# Side-chain swaps in a minibinder against the master regulator for biofilm formation

The target was the master regulator for biofilm formation.

Target sequence: MAEYTRKEVLDEAKKLATMLANTEEIDRFKQVEAKLNENQKVQKLIQKIKTLQKQAVNFQAYEKREALKRIESEIDRLQEEIDSIPVVQEFKETQIVVNDVLQLVSKTISREVTNNVIESTGGDLLAGETGSKTNDKSGCSH

Starting minibinder sequence: RSIEEAIEVLERMAEETKDPEERYYLRRLARRLREHGEMPEPIFPDGASADLRFALFLALSAPASQ

Co-folded model of the target and the binder:
Amino acid sequence: MAEYTRKEVLDEAKKLATMLANTEEIDRFKQVEAKLNENQKVQKLIQKIKTLQKQAVNFQAYEKREALKRIESEIDRLQEEIDSIPVVQEFKETQIVVNDVLQLVSKTISREVTNNVIESTGGDLLAGETGSKTNDKSGCSH
Amino acid sequence: RSIEEAIEVLERMAEETKDPEERYYLRRLARRLREHGEMPEPIFPDGASADLRFALFLALSAPASQ
């Protein structure tokens, strides 16, 4: 007999996501993203790349291998120019930090769920005795 | 998780998608990861799906170490 519904569990996950969105790490990511969006040099290079990528999509679809190689080389050069800009490097650093936080949260949840299953079953994988089994991906409010 | 696993995921998603623009972006990311061991800053197509954004998030989290 389940103590918690799937909706209740997912509602708690939404509360957790709100907490995460207000951590120092994710605030930093938002700040650097805003700086990136205001950088005119970065934005001009992004638009050049987007234009070339639309051409590359067609070259790939029609198997124009030599034209694709040439345009990919130009995109790679522009990407390297973007990557050299300090605010882009800062943004990449914030992405890494945010990912590390999310991985830590995921690992912690997995470990604590596993520990509760082991304690509830005495280490037996006959999981019918784990209490809060719900598998509905929706309905997560309390 | 390894770089090779990330490349395999990106290439599989590229084969499965029906959107030629997504297919191109995924293949480009896989190529760049294979050649450099790290992702370039992703430049999403206008209207990029949540699935594409999530796949790139995972690929950006791939460790450079082997």
């Amino acid at each position: 007999m389940a103590e918690y519904t799937r909706k209740e569990v997912l509602d708690e996950a939404k509360k957790l996501a709100t907490m995460l969105a207000n951590t120092e790490e994710i605030d930093r990511f938002k700040q650097v993203e805003a700086k990136l969006n205001e950088n005119q040099k970065v934005q001009k290079l992004i638009q050049k790349i987007k234009t070339l990528q639309k051409q590359a999509v067609n070259f790939q679809a029609y198997e124009k291998r030599e034209a694709l190689k040439r345009i990919e080389s130009e995109i790679d050069r522009l990407q390297e120019e973007i990557d050299s800009i300090p605010v882009v490097q800062e943004f990449k650093e914030t992405q890494i930090v945010v990912n590390d936080v999310l991985q830590l949260v995921s690992k912690t949840i997995s470990r604590e769920v596993t520990n509760n299953v082991i304690e509830s079953t005495g280490g037996d994988l006959l999981a019918g005795e784990t209490g809060s089994k719900t598998n509905d991906k929706s309905g997560c409010s309390h | 998780r390894s770089i090779e696993e990330a490349i395999e995921v990106l290439e599989r998603m590229a084969e499965e998608t029906k959107d030629p623009e997504e297919r191109y972006y995924l293949r480009r990311l896989a190529r760049r990861l294979r050649e450099h061991g790290e992702m370039p800053e992703p430049i999403f197509p206008d209207g990029a799906s949540a699935d594409l954004r999530f796949a790139l998030f995972l690929a950006l989290s791939a460790p450079a170490s082997q």

Every structure and outcome described here reflects a computational prediction of the interface rather than a laboratory measurement.

## Trial 1: Arg28Ile

Arg28, on the binder's second helix, lay against target Ile75 and formed a salt bridge with Asp76. The Arg28Ile swap was predicted to hurt binding severely, and the starting design remained the incumbent. The variant could not be placed reliably, perhaps because isoleucine lacks both the reach and the charge to pair with an acidic side chain.

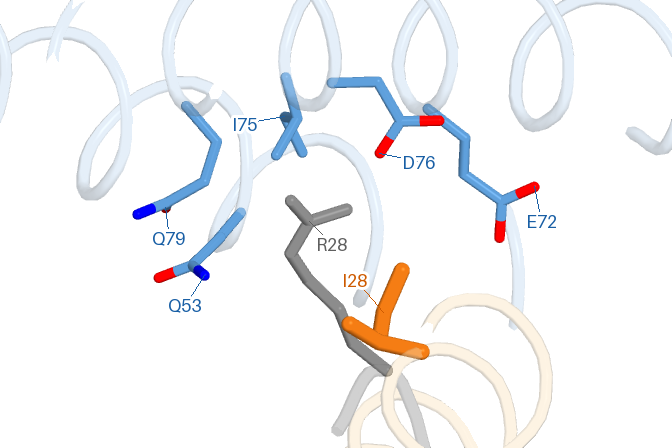
Arg28Ile, with the old side chain in gray, the new one in orange, and target residues including Ile75 and Asp76 in blue. Only one of the repeated predictions is pictured each time, with dashes for its possible hydrogen bonds; the text follows the consensus of the predictions, so the two can differ.

## Trial 2: Arg28Asn, Arg31His and Arg32Tyr

These swaps replaced three arginines on the binder's second helix, each salt-bridged to target Asp76. The variant was expected to bind far worse and was discarded. No dependable binding geometry emerged. Loss of positive charge opposite an acidic surface was a plausible cause, although no single swap could be blamed.

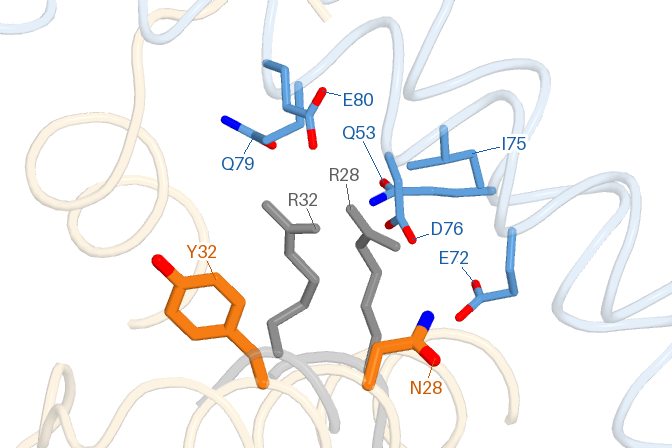
Arg28Asn and Arg32Tyr, laid onto the earlier design's pose, near target Glu72, Asp76 and Glu80.

## Trial 3: Arg32Trp

Tryptophan replaced binder Arg32, a salt-bridge partner of target Asp76. According to the model, Arg32Trp likely diminished binding greatly, so the incumbent stood. The variant's position was uncertain, but a bulky, neutral ring presumably made a poor substitute for a flexible cation.

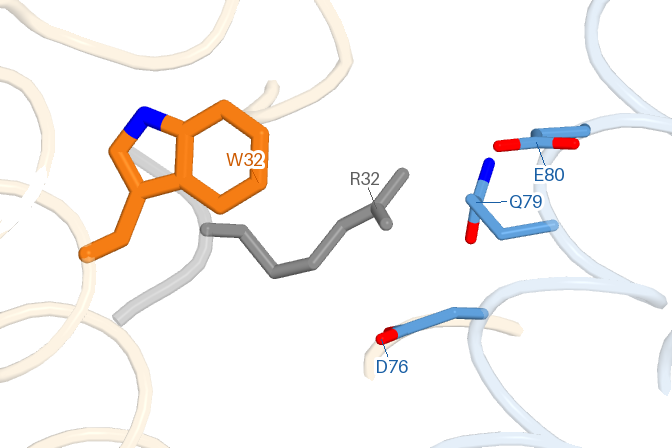
Arg32Trp beside target Asp76, Gln79 and Glu80.

## Trial 4: Arg28Leu

Leucine took the place of binder Arg28, which touched target Ile75 and Asp76. Predicted binding was weakened relative to the incumbent, and arginine was kept. Again there was no trustworthy complex to inspect. Together with Arg28Ile, the result suggested that hydrophobic character alone was insufficient here.

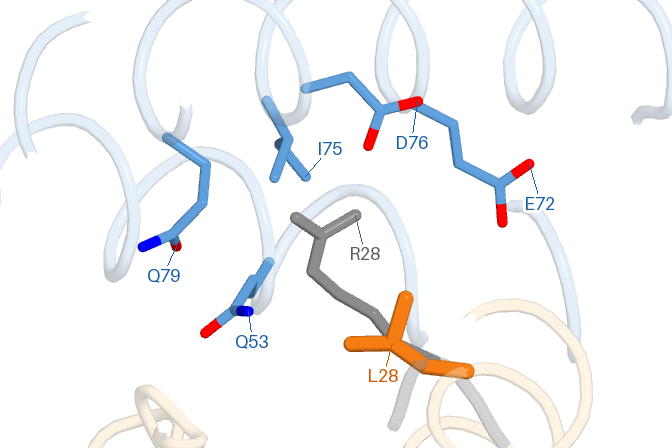
Arg28Leu beside target Glu72, Ile75 and Asp76.

## Trial 5: Tyr24Val, Arg31Tyr and Pro40Thr

Three binder residues changed together. Tyr24, on the second helix, touched target Gln53, Ala56, Val57, Gln60 and Glu72, hydrogen-bonding to the last; Arg31 paired with target Asp76; and Pro40, in the following loop, rested on target Gln79. The combined change was predicted to hurt binding badly and was dropped. Without a reliable arrangement of the chains, the loss could not be traced to particular contacts.

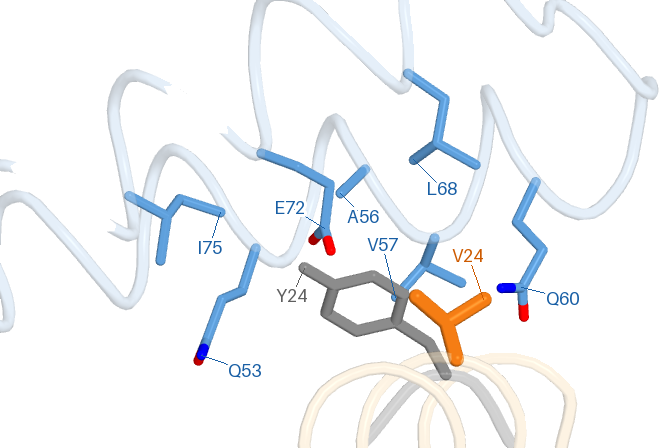
Tyr24Val, laid onto the earlier design's pose, near target Ala56, Val57, Gln60 and Glu72.

## Trial 6: Arg27Gly

Glycine replaced Arg27, a second-helix binder residue that only grazed target Gln60. The variant was predicted to bind about equally well, and the incumbent stayed. Gly27 made no consistent contact, while binder Arg28 gained packing against target Glu72 and binder Arg31 lost its bridge to target Asp76. Apparently not every arginine on this helix mattered equally.

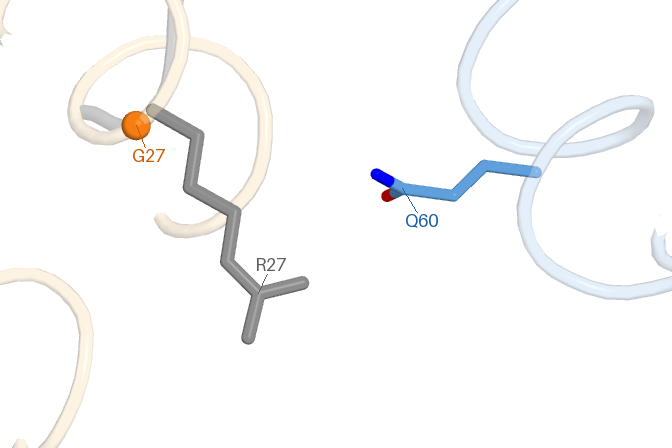
Arg27Gly beside target Gln60.

## Trial 7: Tyr24Leu

Binder Tyr24, which stretched from target Ala56 and Val57 to a hydrogen bond with Glu72, became leucine. In the model's view, Tyr24Leu likely enhanced binding, and the variant became the incumbent. Leu24 touched only target Ala56 and Val57. A compact aliphatic group may have fitted this nonpolar patch well enough to outweigh the lost contacts.

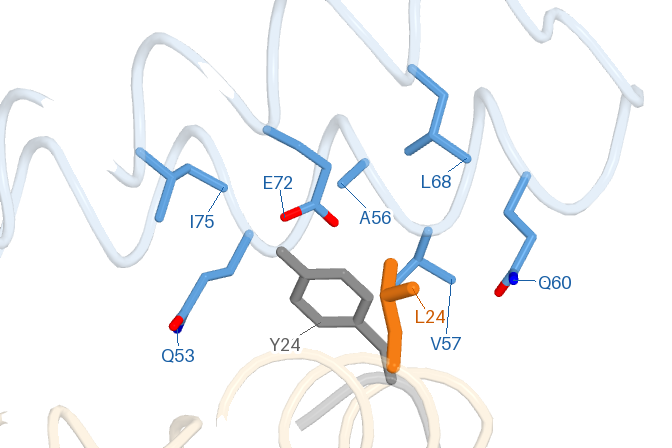
Tyr24Leu among target Gln53, Ala56, Val57, Gln60 and Glu72.

## Trial 8: Arg32Trp

Arg32Trp recurred in the Leu24 background, where binder Arg32 bridged to target Asp76 and leaned on Gln79. Computed binding was greatly weakened relative to the incumbent, and the swap was rejected. As before, no convincing placement was found, which reinforced the inference that this charge pair helped to locate the helix.

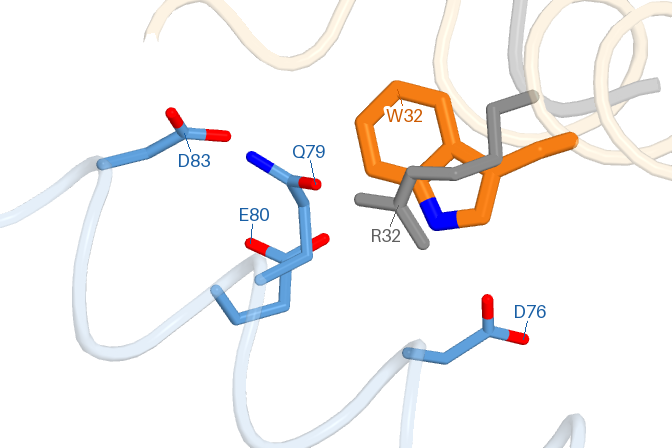
Arg32Trp, laid onto the earlier design's pose, near target Asp76, Gln79, Glu80 and Asp83.

## Trial 9: Ile43Tyr

Ile43, in the binder's loop, nestled against target Ile46, Ile49 and Lys50. The Ile43Tyr swap was predicted to hurt binding and was not kept. Tyrosine retained those neighbours and added a hydrogen bond to target Gln53, but binder Glu41 lost its backbone hydrogen bonds to target Gln79 and Asp83. The larger ring probably displaced the loop.

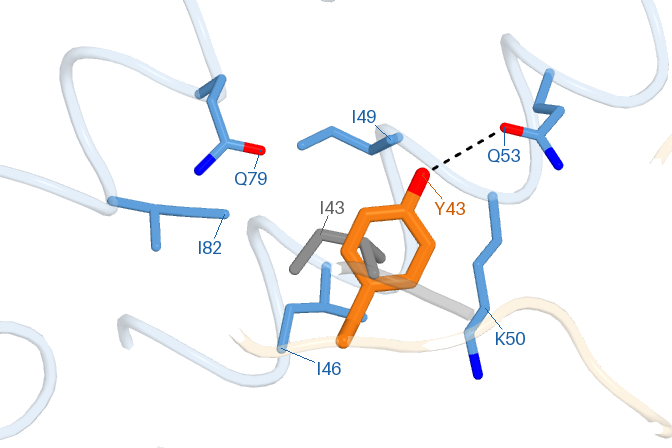
Ile43Tyr beside target Ile46, Ile49, Lys50 and Gln53.

## Trial 10: Ile43Asn

The same binder isoleucine, seated on target Ile46, Ile49 and Lys50, became asparagine. The variant was expected to bind worse, leaving the incumbent in place. Asn43 reached only target Ile46, suggesting that a short, polar amide covered this largely hydrocarbon surface poorly.

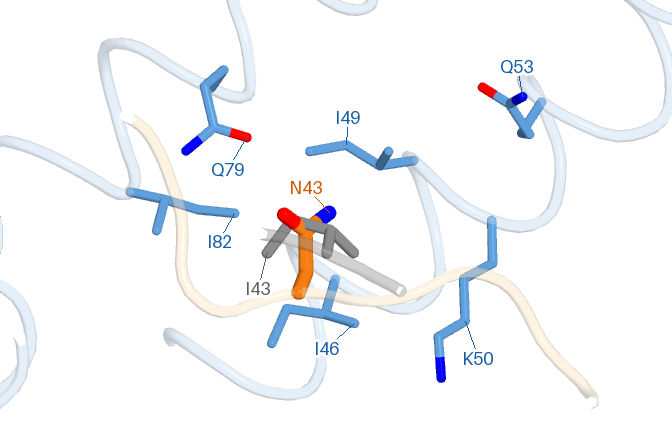
Ile43Asn beside target Ile46, Ile49 and Lys50.

## Trial 11: Asp46Tyr

Tyrosine replaced the binder's loop residue Asp46, which formed salt bridges with target Lys50 and Lys54. The model indicated that Asp46Tyr likely diminished binding, so aspartate stayed. Tyr46 lay against target Lys50 and Gln53, the binder shifted, and its loop lost backbone hydrogen bonds to target Gln79 and Lys92. The new packing seemingly could not replace charge complementarity.

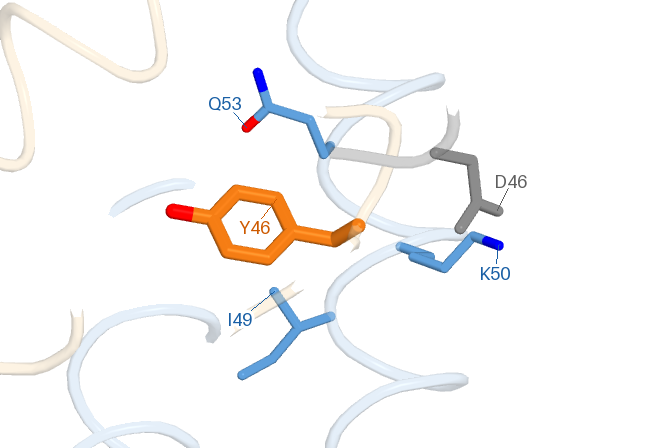
Asp46Tyr, with the old binder laid onto the new pose, near target Ile49, Lys50 and Gln53.

## Trial 12: Pro40Gln

Binder Pro40, resting on target Gln79, was exchanged for glutamine. Predicted binding fell far below that of the incumbent, which was retained. Gln40 merely brushed target Asp83 and Lys92, and binder Met39 and Glu41 lost their backbone hydrogen bonds to the target. Proline's rigid ring had probably held the neighbouring backbone in a shape suited to those bonds.

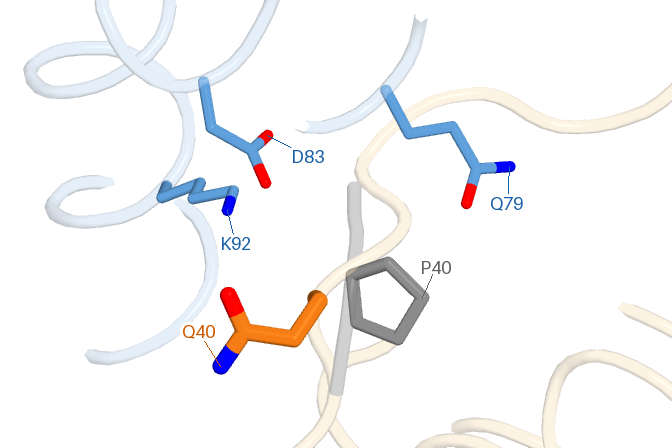
Pro40Gln beside target Gln79, Asp83 and Lys92.

## Trial 13: Tyr25Phe

Tyr25, on the binder's second helix, made only glancing contact with target Gln53. The Tyr25Phe swap, which removed a hydroxyl group, was predicted to help binding and was carried forward. Phe25 remained just as peripheral, while binder Leu24 gained contact with target Gln60 and binder Arg28 lost a hydrogen bond to target Gln53. These small rearrangements did not clearly explain the gain.

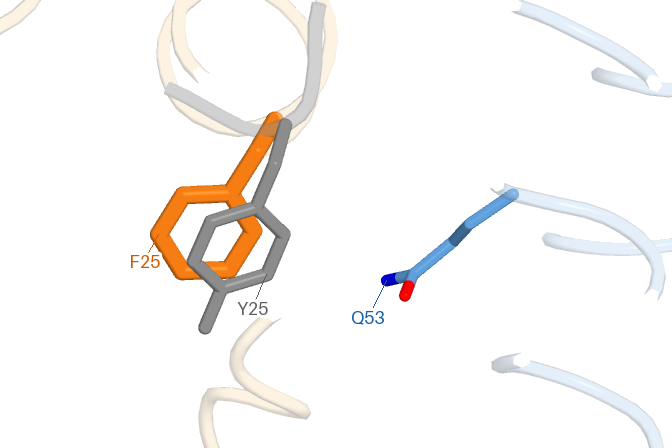
Tyr25Phe beside target Gln53.

## Trial 14: Ile43Val

Valine replaced binder Ile43, which touched target Ile46, Ile49 and Lys50 and made a backbone hydrogen bond with Gln53. The variant was modelled as binding about equally well and was not adopted. Val43 preserved all these contacts, and binder Arg28 regained its bond to target Gln53. Unlike tyrosine or asparagine, valine seemed close enough to isoleucine in shape and polarity.

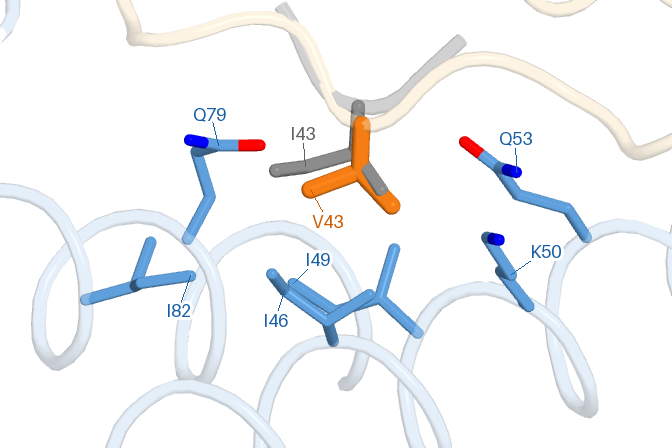
Ile43Val beside target Ile46, Ile49, Lys50 and Gln53.

## Trial 15: Ser65Asn

Ser65, at the end of the binder's third helix, had no persistent contact with the target. By the model's account, Ser65Asn likely had no effect on binding, and the incumbent stood. Asparagine was similarly unengaged, which probably explained the result, although binder Ser61 lost contact with target Ile96.

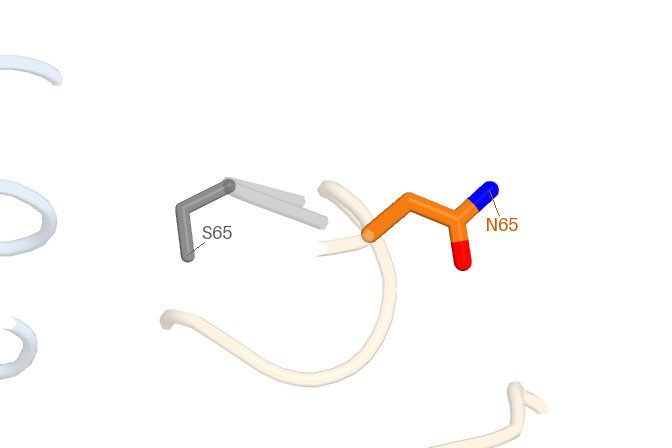
Ser65Asn, with the old binder laid onto the new pose and no target residue near enough to be drawn.

## Trial 16: Glu41Phe, Ile43Val and Leu60Phe

Three binder residues were swapped at once. Glu41, in the loop, touched target Val88, Phe91 and Lys92 and made backbone hydrogen bonds with Gln79 and Asp83. Binder Ile43 sat on target Ile46, Ile49 and Lys50, whereas Leu60, on the binder's third helix, had no stable partner. Predicted binding improved, and this variant became the incumbent.

Phe41 kept the backbone bonds and settled among target Leu36, Ile46, Ile82, Val88 and Phe91. Val43 preserved isoleucine's contacts, Phe60 met target Gln95, and binder Phe57 gained contact with target Phe29. Filling a hydrophobic pocket with a ring in place of a carboxylate was an attractive explanation, particularly as Ile43Val alone had been neutral, but the contributions of the two new phenylalanines were not separated.

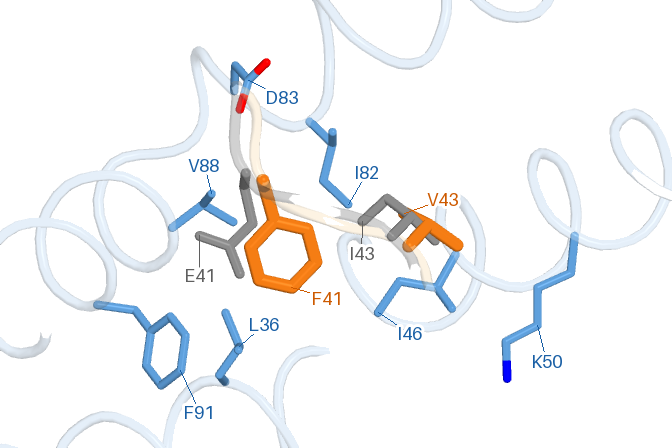
Glu41Phe and Ile43Val among target Leu36, Ile46, Ile82, Val88 and Phe91.

## Trial 17: Ala64Val

Ala64, on the binder's third helix, did not consistently reach the target. The Ala64Val swap was computed to be neutral for binding and was not retained. Valine found no lasting partner either, suggesting that the position lay outside the interface. Binder Arg31 gained a salt bridge with target Glu72, without evident benefit.

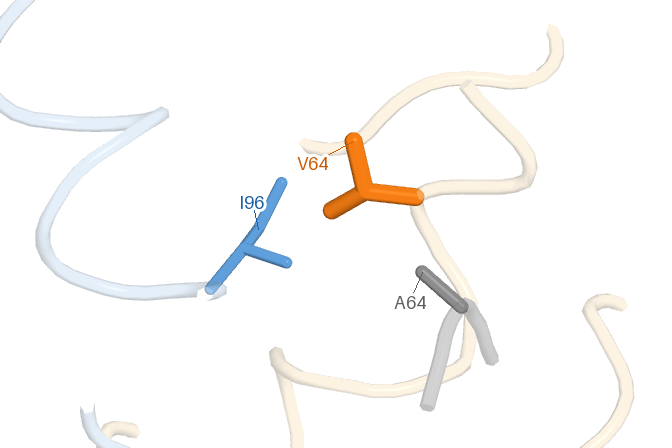
Ala64Val, with the old binder laid onto the new pose, near target Ile96.

## Trial 18: Glu21Phe

Phenylalanine replaced Glu21, which lay early in the binder's second helix against target Val57. The variant was predicted to bind worse and was set aside. Phe21 touched target Lys54 as well as Val57, while binder Arg28 lost its hydrogen bond to target Gln53. Removing a negative charge near a lysine may have mattered, although the contacts did not establish this.

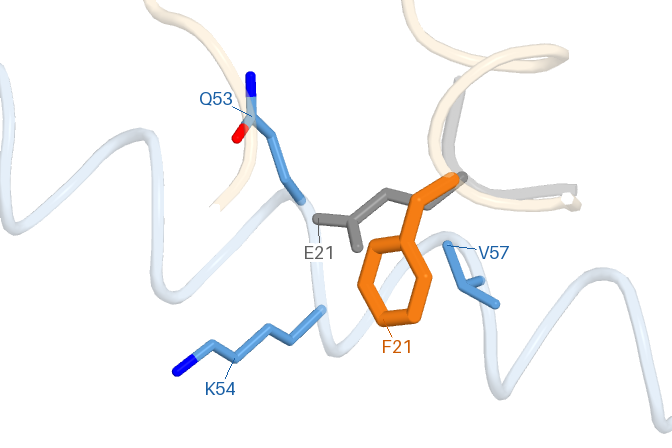
Glu21Phe beside target Gln53, Lys54 and Val57.

## Trial 19: Phe41Asp

Binder Phe41, surrounded by target Leu36, Ile46, Ile82, Val88 and Phe91, became aspartate. According to the model, Phe41Asp likely diminished binding sharply, and phenylalanine was kept. Asp41 held the backbone bond to target Gln79 and touched Lys92, but lost the pocket contacts and the bond to Asp83. This single swap supported the inference that the pocket favored a large nonpolar group over a short, charged one.

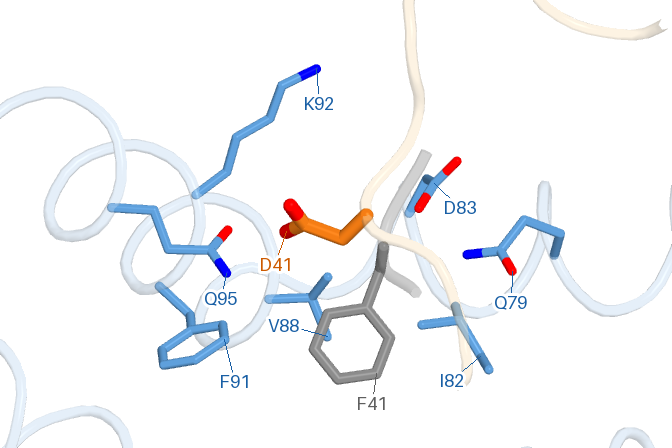
Phe41Asp among target Gln79, Ile82, Val88, Phe91 and Lys92.

## The final design and the target's preferences

The best design overall came from trial 16. It carried Tyr24Leu, Tyr25Phe, Glu41Phe, Ile43Val and Leu60Phe, had a confidently modelled interface, and was predicted to bind far better than the starting design.

Final sequence: RSIEEAIEVLERMAEETKDPEERLFLRRLARRLREHGEMPFPVFPDGASADLRFALFLAFSAPASQ

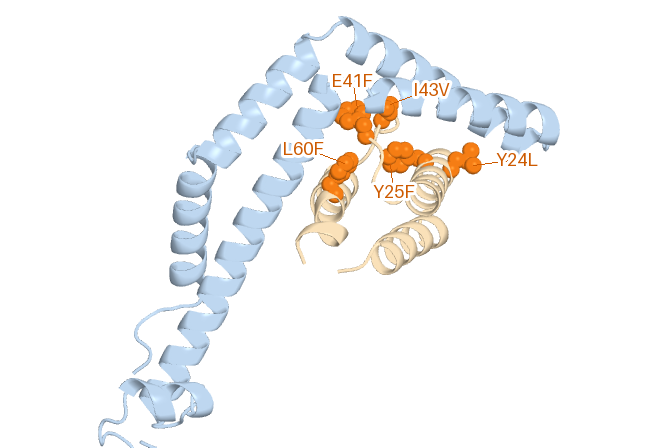
The whole final complex, with the target in pale blue, the binder in pale orange and side chains differing from the start as orange spheres.

On the binder's second helix, the predictions favored arginine at positions 28 and 32, opposite target Glu72 and Asp76, and leucine at position 24, against target Ala56 and Val57. They also preferred glutamate to phenylalanine at position 21 and phenylalanine to tyrosine at position 25, for less evident reasons.

In the binder's loop, they favored proline at position 40, apparently to support backbone hydrogen bonding, and phenylalanine at position 41 to occupy the hydrophobic pocket. Position 43 suited isoleucine or valine, and position 46 suited an aspartate facing target Lys50 and Lys54. On the third helix, binder Phe57, Phe60 and Ser61 covered the surface around target Gln95 and Asn99, although none was tested alone, and swaps at positions 64 and 65 made little difference.

The predictions argued against exchanging binder Arg28, Arg32 or Asp46 for hydrophobic or aromatic residues, giving up the proline at position 40, placing a short acid at position 41, or putting a bulky or polar side chain at position 43.